Biochemist: A glutamate sits among strand leucines and valines at this site on an RNA-binding protein from Kocuria. Our binder is a nanobody, and numbering runs sequentially along each chain.

The target is: MDQGVRSAEFGPPGPLRNRLVLLILRGQKTATSSLVSDYDVEGEPLPEPGELELLLNSNDRGVAVLETIAVTIVPLSDIPWSHVVAEGEGHTSLTDWRRDHEEYWAAHSPAGQLDDSTPVVMQEFRVVERLVAD

The starting binder, our first baseline, is: EVQLVESGGGLVQPGGSLTLSCAASGSSISNYRMAWYRQAPGKKRELVAGISISGDTNYMDSVKGRFTISRDNAKNSVYLQMNSLRAEDTAVYYCTALDLSRSERFVRQYWGQGTLVTVSS

Predicted starting complex, target first:
Amino acid sequence: MDQGVRSAEFGPPGPLRNRLVLLILRGQKTATSSLVSDYDVEGEPLPEPGELELLLNSNDRGVAVLETIAVTIVPLSDIPWSHVVAEGEGHTSLTDWRRDHEEYWAAHSPAGQLDDSTPVVMQEFRVVERLVAD
Amino acid sequence: EVQLVESGGGLVQPGGSLTLSCAASGSSISNYRMAWYRQAPGKKRELVAGISISGDTNYMDSVKGRFTISRDNAKNSVYLQMNSLRAEDTAVYYCTALDLSRSERFVRQYWGQGTLVTVSS
């Protein structure tokens, strides 16, 4: 059997995606956070360990293949510091991380009110192929 | 497109060894990322080992040091050497090919039909 590989799109195209893609490609960003509700709204299954995704740059071109290593669902209040470090985005506290993520989700997610109990998908991944996008 | 045929599965005792082979046809695998997945009854499919176009390898933690993936592009084949087999390695093993021959928005992953490995005393 064959199956299409789903796309990994980090943030909207532009400066945010460019930064996140760079962090991923250099091995600094190895984890990400998503709302469970976003998967429900889009009708998409949660990622699974071993699943491959095609990392897209801001021109919607594949630049890497990512492998999901682990998937854990926790309440927003339970995000561990180790996950924030693995996200590799430069946050220095859980408070800063949470503020940035709540602000991002408010702007880009149709999710309802966010609170301590909001289920968050913690996804650990690694780059298994780097592709020439130029 | 590529077709994949696995072989080498069978019944083996704990501590034993098997070599799985995957013969590809229809396309050269030189621009494909190759991998082995496995699925035990009632369990989710898991990625066992992968080998990049350039020959870099990755393994799931529970098989590191026991399994070795290799590729032979001249023979259009991929292998999985499995040593020190355990009961939990019992599964259907699938060869897969991720087509990276074109830099596009969409990439396809091809699957073989699988070969059964049973580890039982």

Structural biologist: Every structure and binding effect we discuss is computed, not measured in a laboratory.

Biochemist: Binder Leu98, in CDR3, rests against target Leu52 and Val65. True or false: mutating leucine 98 to tryptophan strengthens binding.

Structural biologist: False; predicted binding gets far weaker. No reliable pose emerges, perhaps because the indole is too bulky for this hydrophobic patch.

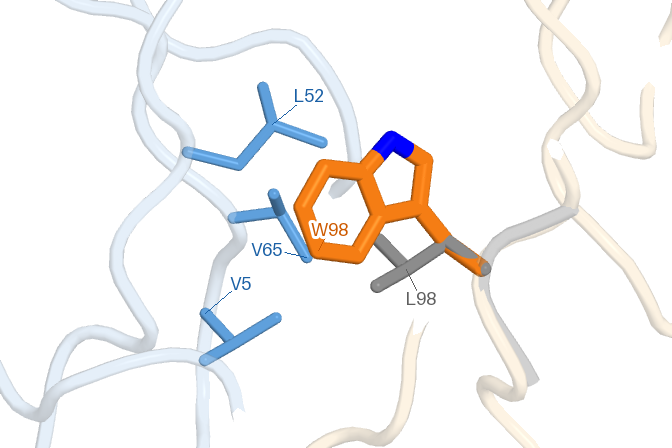
Leucine 98 to tryptophan, overlaid on the baseline pose, with the old side chain gray, the new orange, and target Val5, Leu52 and Val65 blue. Here and below, any dashes link polar atoms that lie close in one sampled model; a bond that most other predictions lack is treated as absent in the text.

Biochemist: CDR3's Arg105 forms salt bridges with target Glu9 and Asp60 and touches Leu56. With arginine 105 to isoleucine, would the binder hold more firmly?

Structural biologist: No, much less firmly in the prediction, and its placement is uncertain. Losing the positive charge beside those carboxylates probably matters.

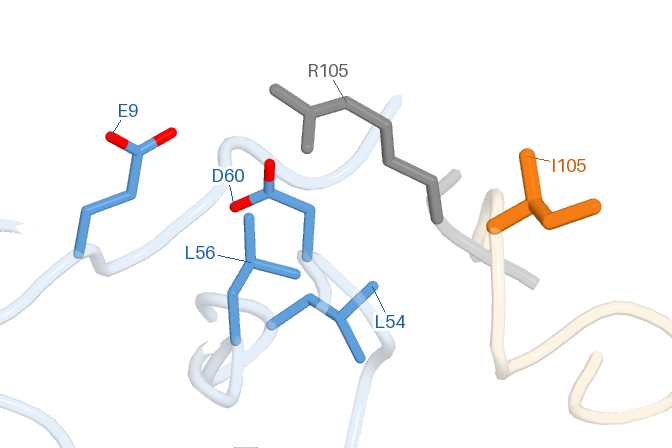
Arginine 105 to isoleucine, near target Glu9, Leu56 and Asp60.

Biochemist: CDR3's Leu100 lies against target Glu129 and Leu131. What would you expect from leucine 100 to isoleucine?

Structural biologist: Expect far weaker binding, with no dependable pose. The isomers are similarly greasy, so shape is the likely issue.

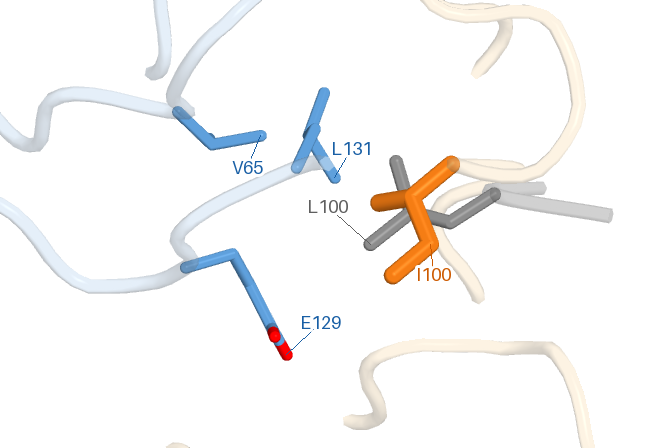
Leucine 100 to isoleucine, overlaid near target Val65, Glu129 and Leu131.

Biochemist: CDR3's Glu104 only grazes target Leu54 and Gly62. True or false: glutamate 104 to arginine strengthens binding.

Structural biologist: True, predicted binding improves, and this becomes the baseline. Arg104 meets target Arg61, Gly62 and Leu131, with a backbone hydrogen bond to Gly62, though binder Tyr110 leaves target Asp2. Longer reach may help, as may removing a negative charge near target Asp60.

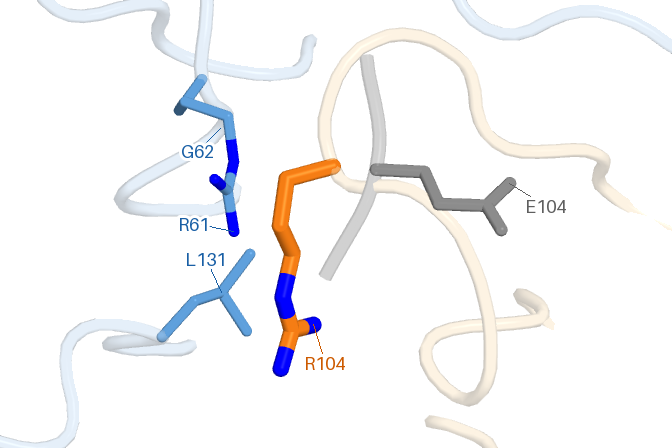
Glutamate 104 to arginine, near target Arg61, Gly62 and Leu131.

Biochemist: Binder Leu98 now touches target Val5 and Val65. Would leucine 98 to arginine give a firmer hold?

Structural biologist: No, the computed hold is far weaker, without a convincing arrangement. Burying a charge against valines is probably costly.

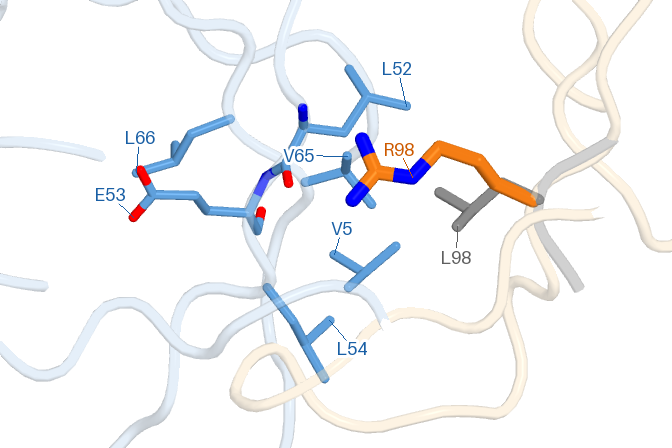
Leucine 98 to arginine, overlaid near target Val5, Leu52 and Val65.

Biochemist: Binder Arg105 now leans on target Asp60, forming a salt bridge. What should I expect from arginine 105 to tryptophan?

Structural biologist: Expect much weaker binding. No trustworthy complex appears, which suggests that bulk cannot replace the charge pairing.

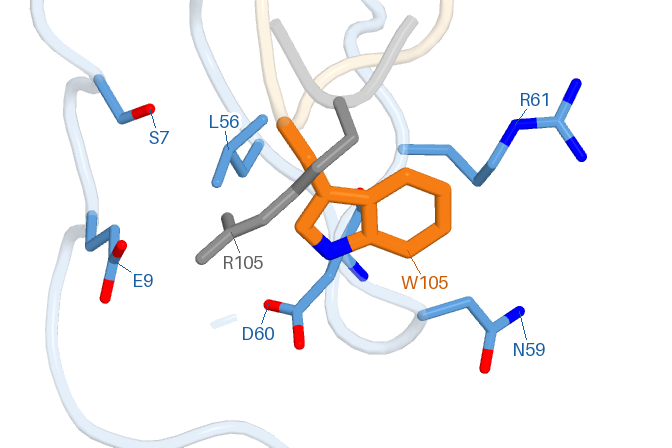
Arginine 105 to tryptophan, overlaid near target Glu9, Leu56 and Asp60.

Biochemist: In CDR2, Asn58 contacts target Arg126. True or false: asparagine 58 to methionine improves binding.

Structural biologist: False; modelled binding weakens. Met58 reaches target Val128 as well as Arg126, but binder Leu47, Leu98 and Leu100 lose contact with target Gly50, Val5 and Val65, respectively. The longer side chain may nudge the binder out of place.

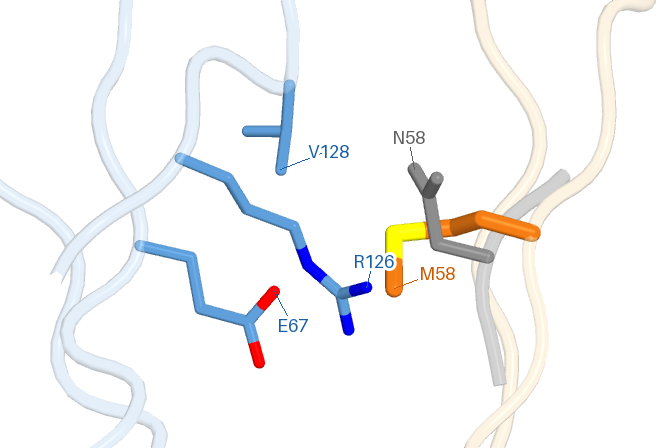
Asparagine 58 to methionine, near target Glu67, Arg126 and Val128.

Biochemist: At that same contact with target Arg126, would asparagine 58 to threonine tighten the hold?

Structural biologist: Yes, the predicted hold is firmer, so Thr58 joins Arg104 in the baseline. It still rests on target Arg126, leaving the gain unexplained by contacts, though a compact, branched residue may fit more easily.

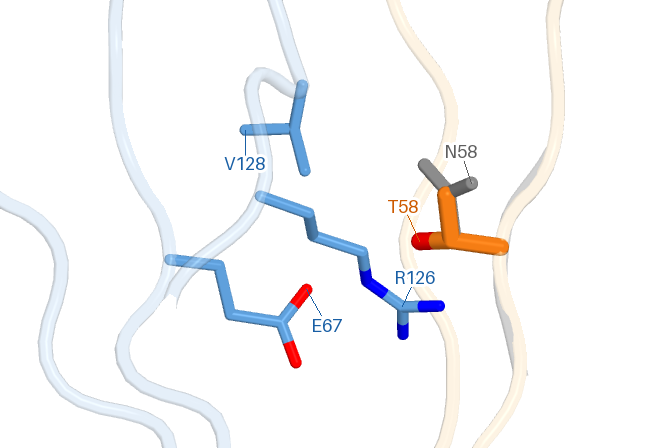
Asparagine 58 to threonine, near target Glu67, Arg126 and Val128.

Biochemist: CDR3's Gln109 hydrogen-bonds to target Gln3, backbone to backbone. What would glutamine 109 to tyrosine do?

Structural biologist: Expect far weaker binding and no settled pose. A backbone bond alone doesn't explain that sensitivity to the side chain.

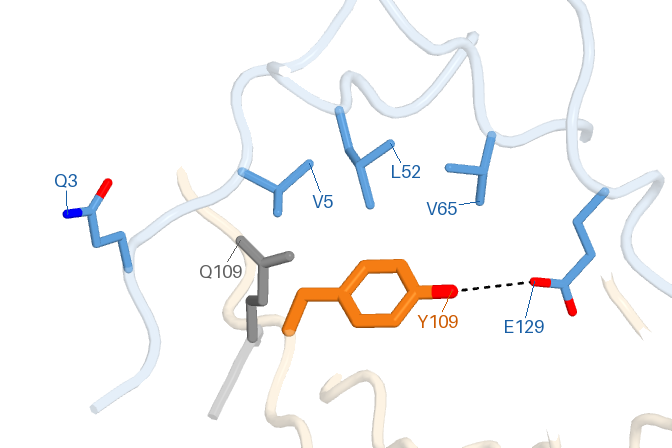
Glutamine 109 to tyrosine, near target Gln3, Val5 and Leu52.

Biochemist: CDR2's Tyr59 just brushes target Arg126. True or false: tyrosine 59 to arginine strengthens binding.

Structural biologist: False; predicted binding is essentially unchanged, so the baseline stays. Arg59 is equally peripheral, which may be why. Binder Trp111 gains a backbone hydrogen bond with target Met1, without evident benefit.

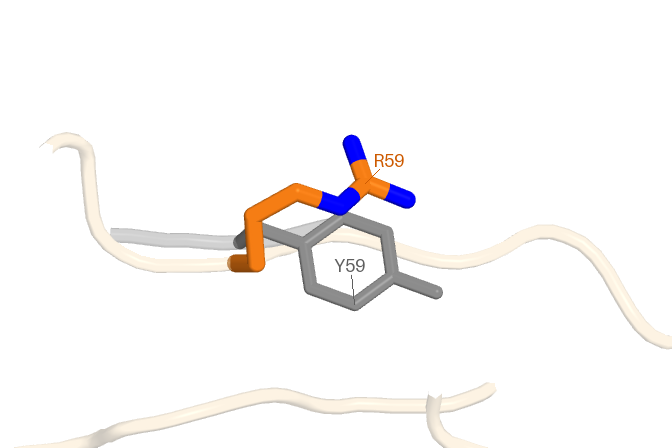
Tyrosine 59 to arginine, with no target residue close enough to draw.

Biochemist: Binder Leu100 now nestles against target Val65, Glu129 and Leu131. Would leucine 100 to tyrosine grip better?

Structural biologist: No, the modelled grip is far poorer, and the docking is uncertain. This spot seems to select leucine's shape, which a larger, flat ring cannot reproduce.

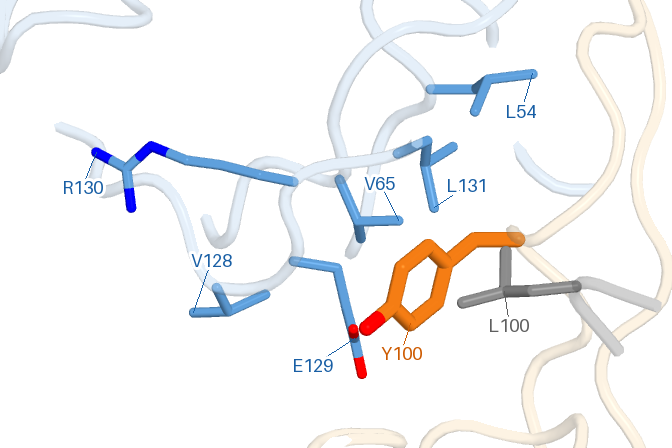
Leucine 100 to tyrosine, overlaid near target Val65, Glu129 and Leu131.

Biochemist: CDR1's Arg33 lies across target Val128 and Glu129, hydrogen-bonding to the valine's backbone and forming a salt bridge with the glutamate. What do you expect from arginine 33 to valine?

Structural biologist: Expect much weaker binding, with no reliable placement. Valine is probably too short to replace the contacts it removes.

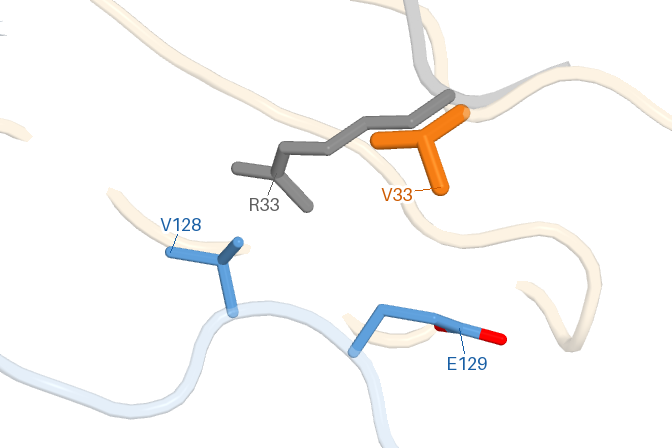
Arginine 33 to valine, near target Val128 and Glu129.

Biochemist: Return to binder Gln109 and its backbone bond with target Gln3. True or false: glutamine 109 to arginine helps.

Structural biologist: False; computed binding falls sharply, and the pose is doubtful. Larger side chains might disturb the backbone pairing, but that is conjecture.

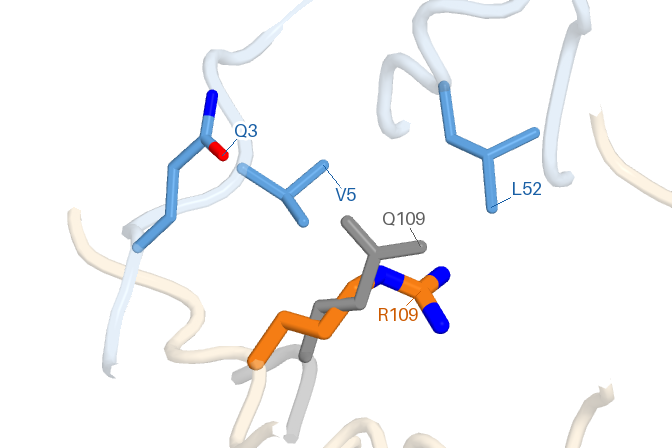
Glutamine 109 to arginine, near target Gln3, Val5 and Leu52.

Biochemist: Binder Arg33 still engages target Val128 and Glu129. Would arginine 33 to tyrosine hold the target more firmly?

Structural biologist: Yes, more firmly by prediction, and Tyr33 enters the baseline. It gives up the salt bridge and hydrogen bond but lies against target Leu52 and Val128. Binder Leu47 and Ile53 gain packing against target Leu52 and Glu129, respectively, and binder Tyr59's backbone hydrogen-bonds to target Arg126. Reaching the hydrophobic surface apparently matters more here than charge.

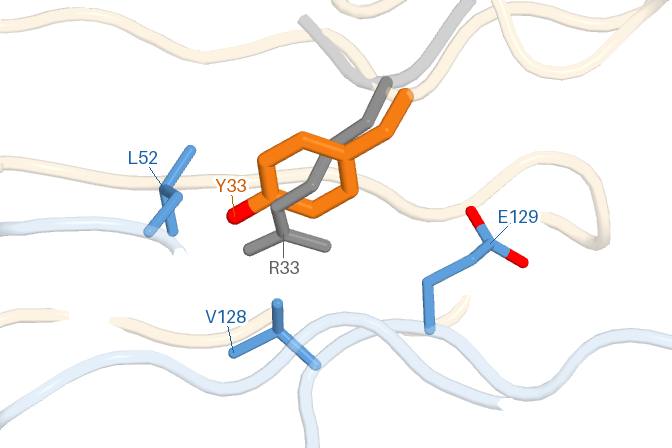
Arginine 33 to tyrosine, near target Leu52, Val128 and Glu129.

Biochemist: CDR3's Arg108 now skims target Gln3 and Gly4. What would you expect from arginine 108 to lysine?

Structural biologist: Expect roughly unchanged binding, so Arg108 stays. Lysine keeps the charge and the glancing contacts, which probably explains it. Elsewhere, binder Arg104 comes close to the similarly charged target Arg61.

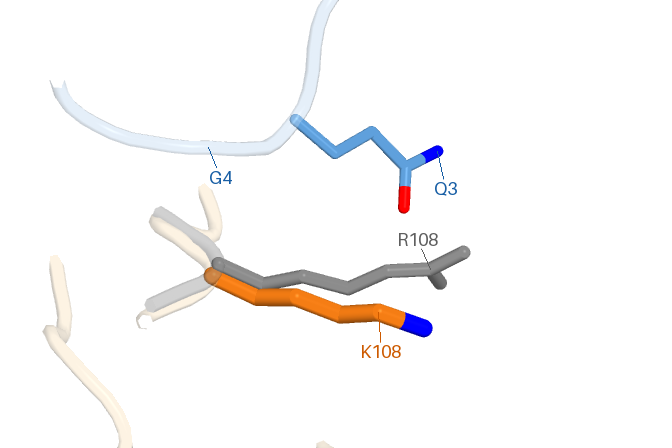
Arginine 108 to lysine, near target Gln3 and Gly4.

Biochemist: CDR3's Tyr110 scarcely reaches target Met1. True or false: tyrosine 110 to isoleucine strengthens binding.

Structural biologist: False; predicted binding is about the same, and the baseline stands. Ile110 makes no lasting contact, binder Arg105 loses its salt bridge to target Asp60, and binder Gln109 slips off target Val5. The ring seems dispensable, and that bridge alone may not explain Arg105's importance.

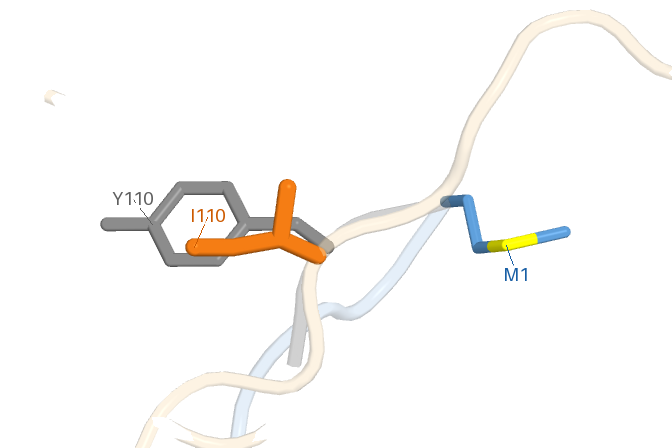
Tyrosine 110 to isoleucine, near target Met1.

Biochemist: Binder Leu98 now sits among target Val5, Leu52 and Val65. Would leucine 98 to lysine hold more tightly?

Structural biologist: No, far less tightly in the model, with no credible pose. Those hydrocarbon neighbours presumably cannot compensate for stripping water from a charged amine.

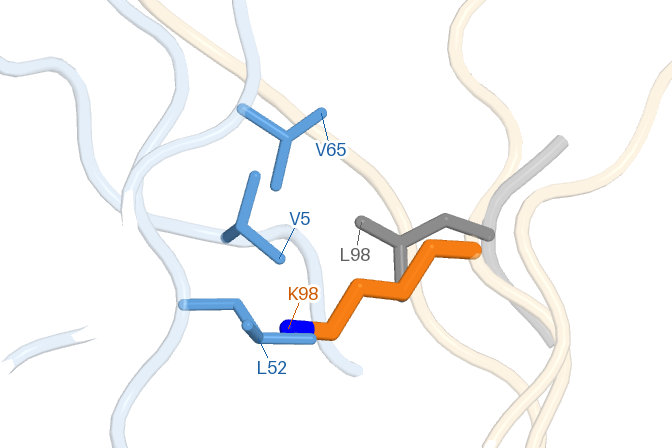
Leucine 98 to lysine, overlaid near target Val5, Leu52 and Val65.

Biochemist: And against that same patch, what would leucine 98 to asparagine do?

Structural biologist: Expect far weaker binding, again without a dependable complex. Asparagine is neutral and fairly close to leucine in shape, so polarity is the likely problem.

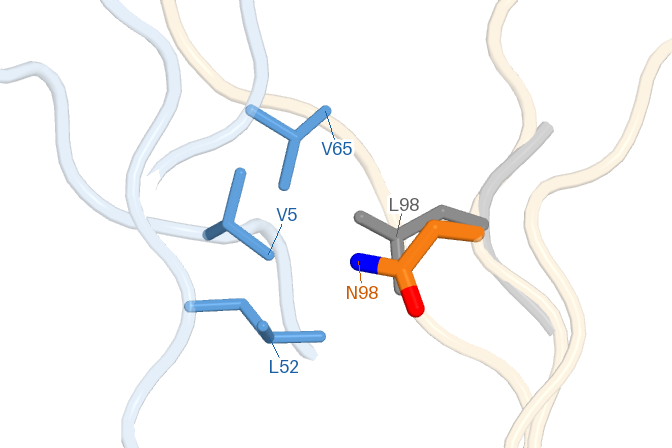
Leucine 98 to asparagine, overlaid near target Val5, Leu52 and Val65.

Biochemist: Which variant ranks best overall?

Structural biologist: The one combining glutamate 104 to arginine, asparagine 58 to threonine and arginine 33 to tyrosine. It is predicted to bind far better than the start, with a confidently modelled interface.

Its sequence is: EVQLVESGGGLVQPGGSLTLSCAASGSSISNYYMAWYRQAPGKKRELVAGISISGDTTYMDSVKGRFTISRDNAKNSVYLQMNSLRAEDTAVYYCTALDLSRSRRFVRQYWGQGTLVTVSS

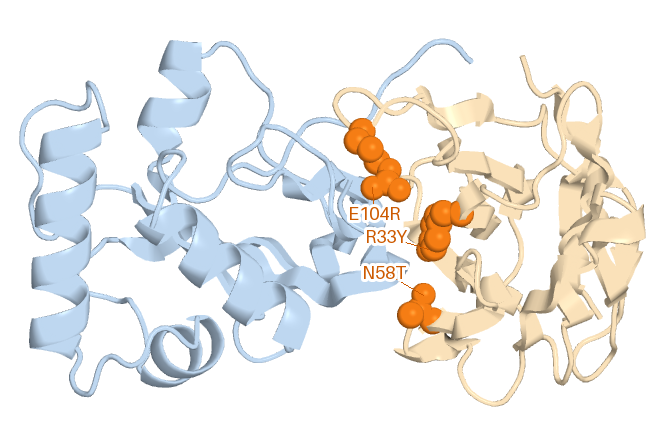
The final complex, with the target pale blue, the binder pale orange, and mutated Tyr33, Thr58 and Arg104 as orange spheres.

Biochemist: So what does this target want from a binder?

Structural biologist: The predictions favor a closely fitted hydrophobic centre: binder Leu98 against target Val5, Leu52 and Val65, and binder Leu100 against target Val65, Glu129 and Leu131. Beside it, they favor an aromatic ring at binder position 33, covering target Leu52 and Val128, and compact threonine at 58, against target Arg126 and Val128.

They also favor arginines at binder positions 104 and 105, along the target loop from Asp60 to Gly62, while binder Val107 and Gln109 pair their backbones with target Val5 and Gln3. Binder positions 59, 108 and 110 tolerate the mutations tried. The predictions argue against bulk, charge or polarity at 98, reshaping Leu100, hydrophobic replacements at 105, larger residues at 109, a short side chain at 33 and a long one at 58.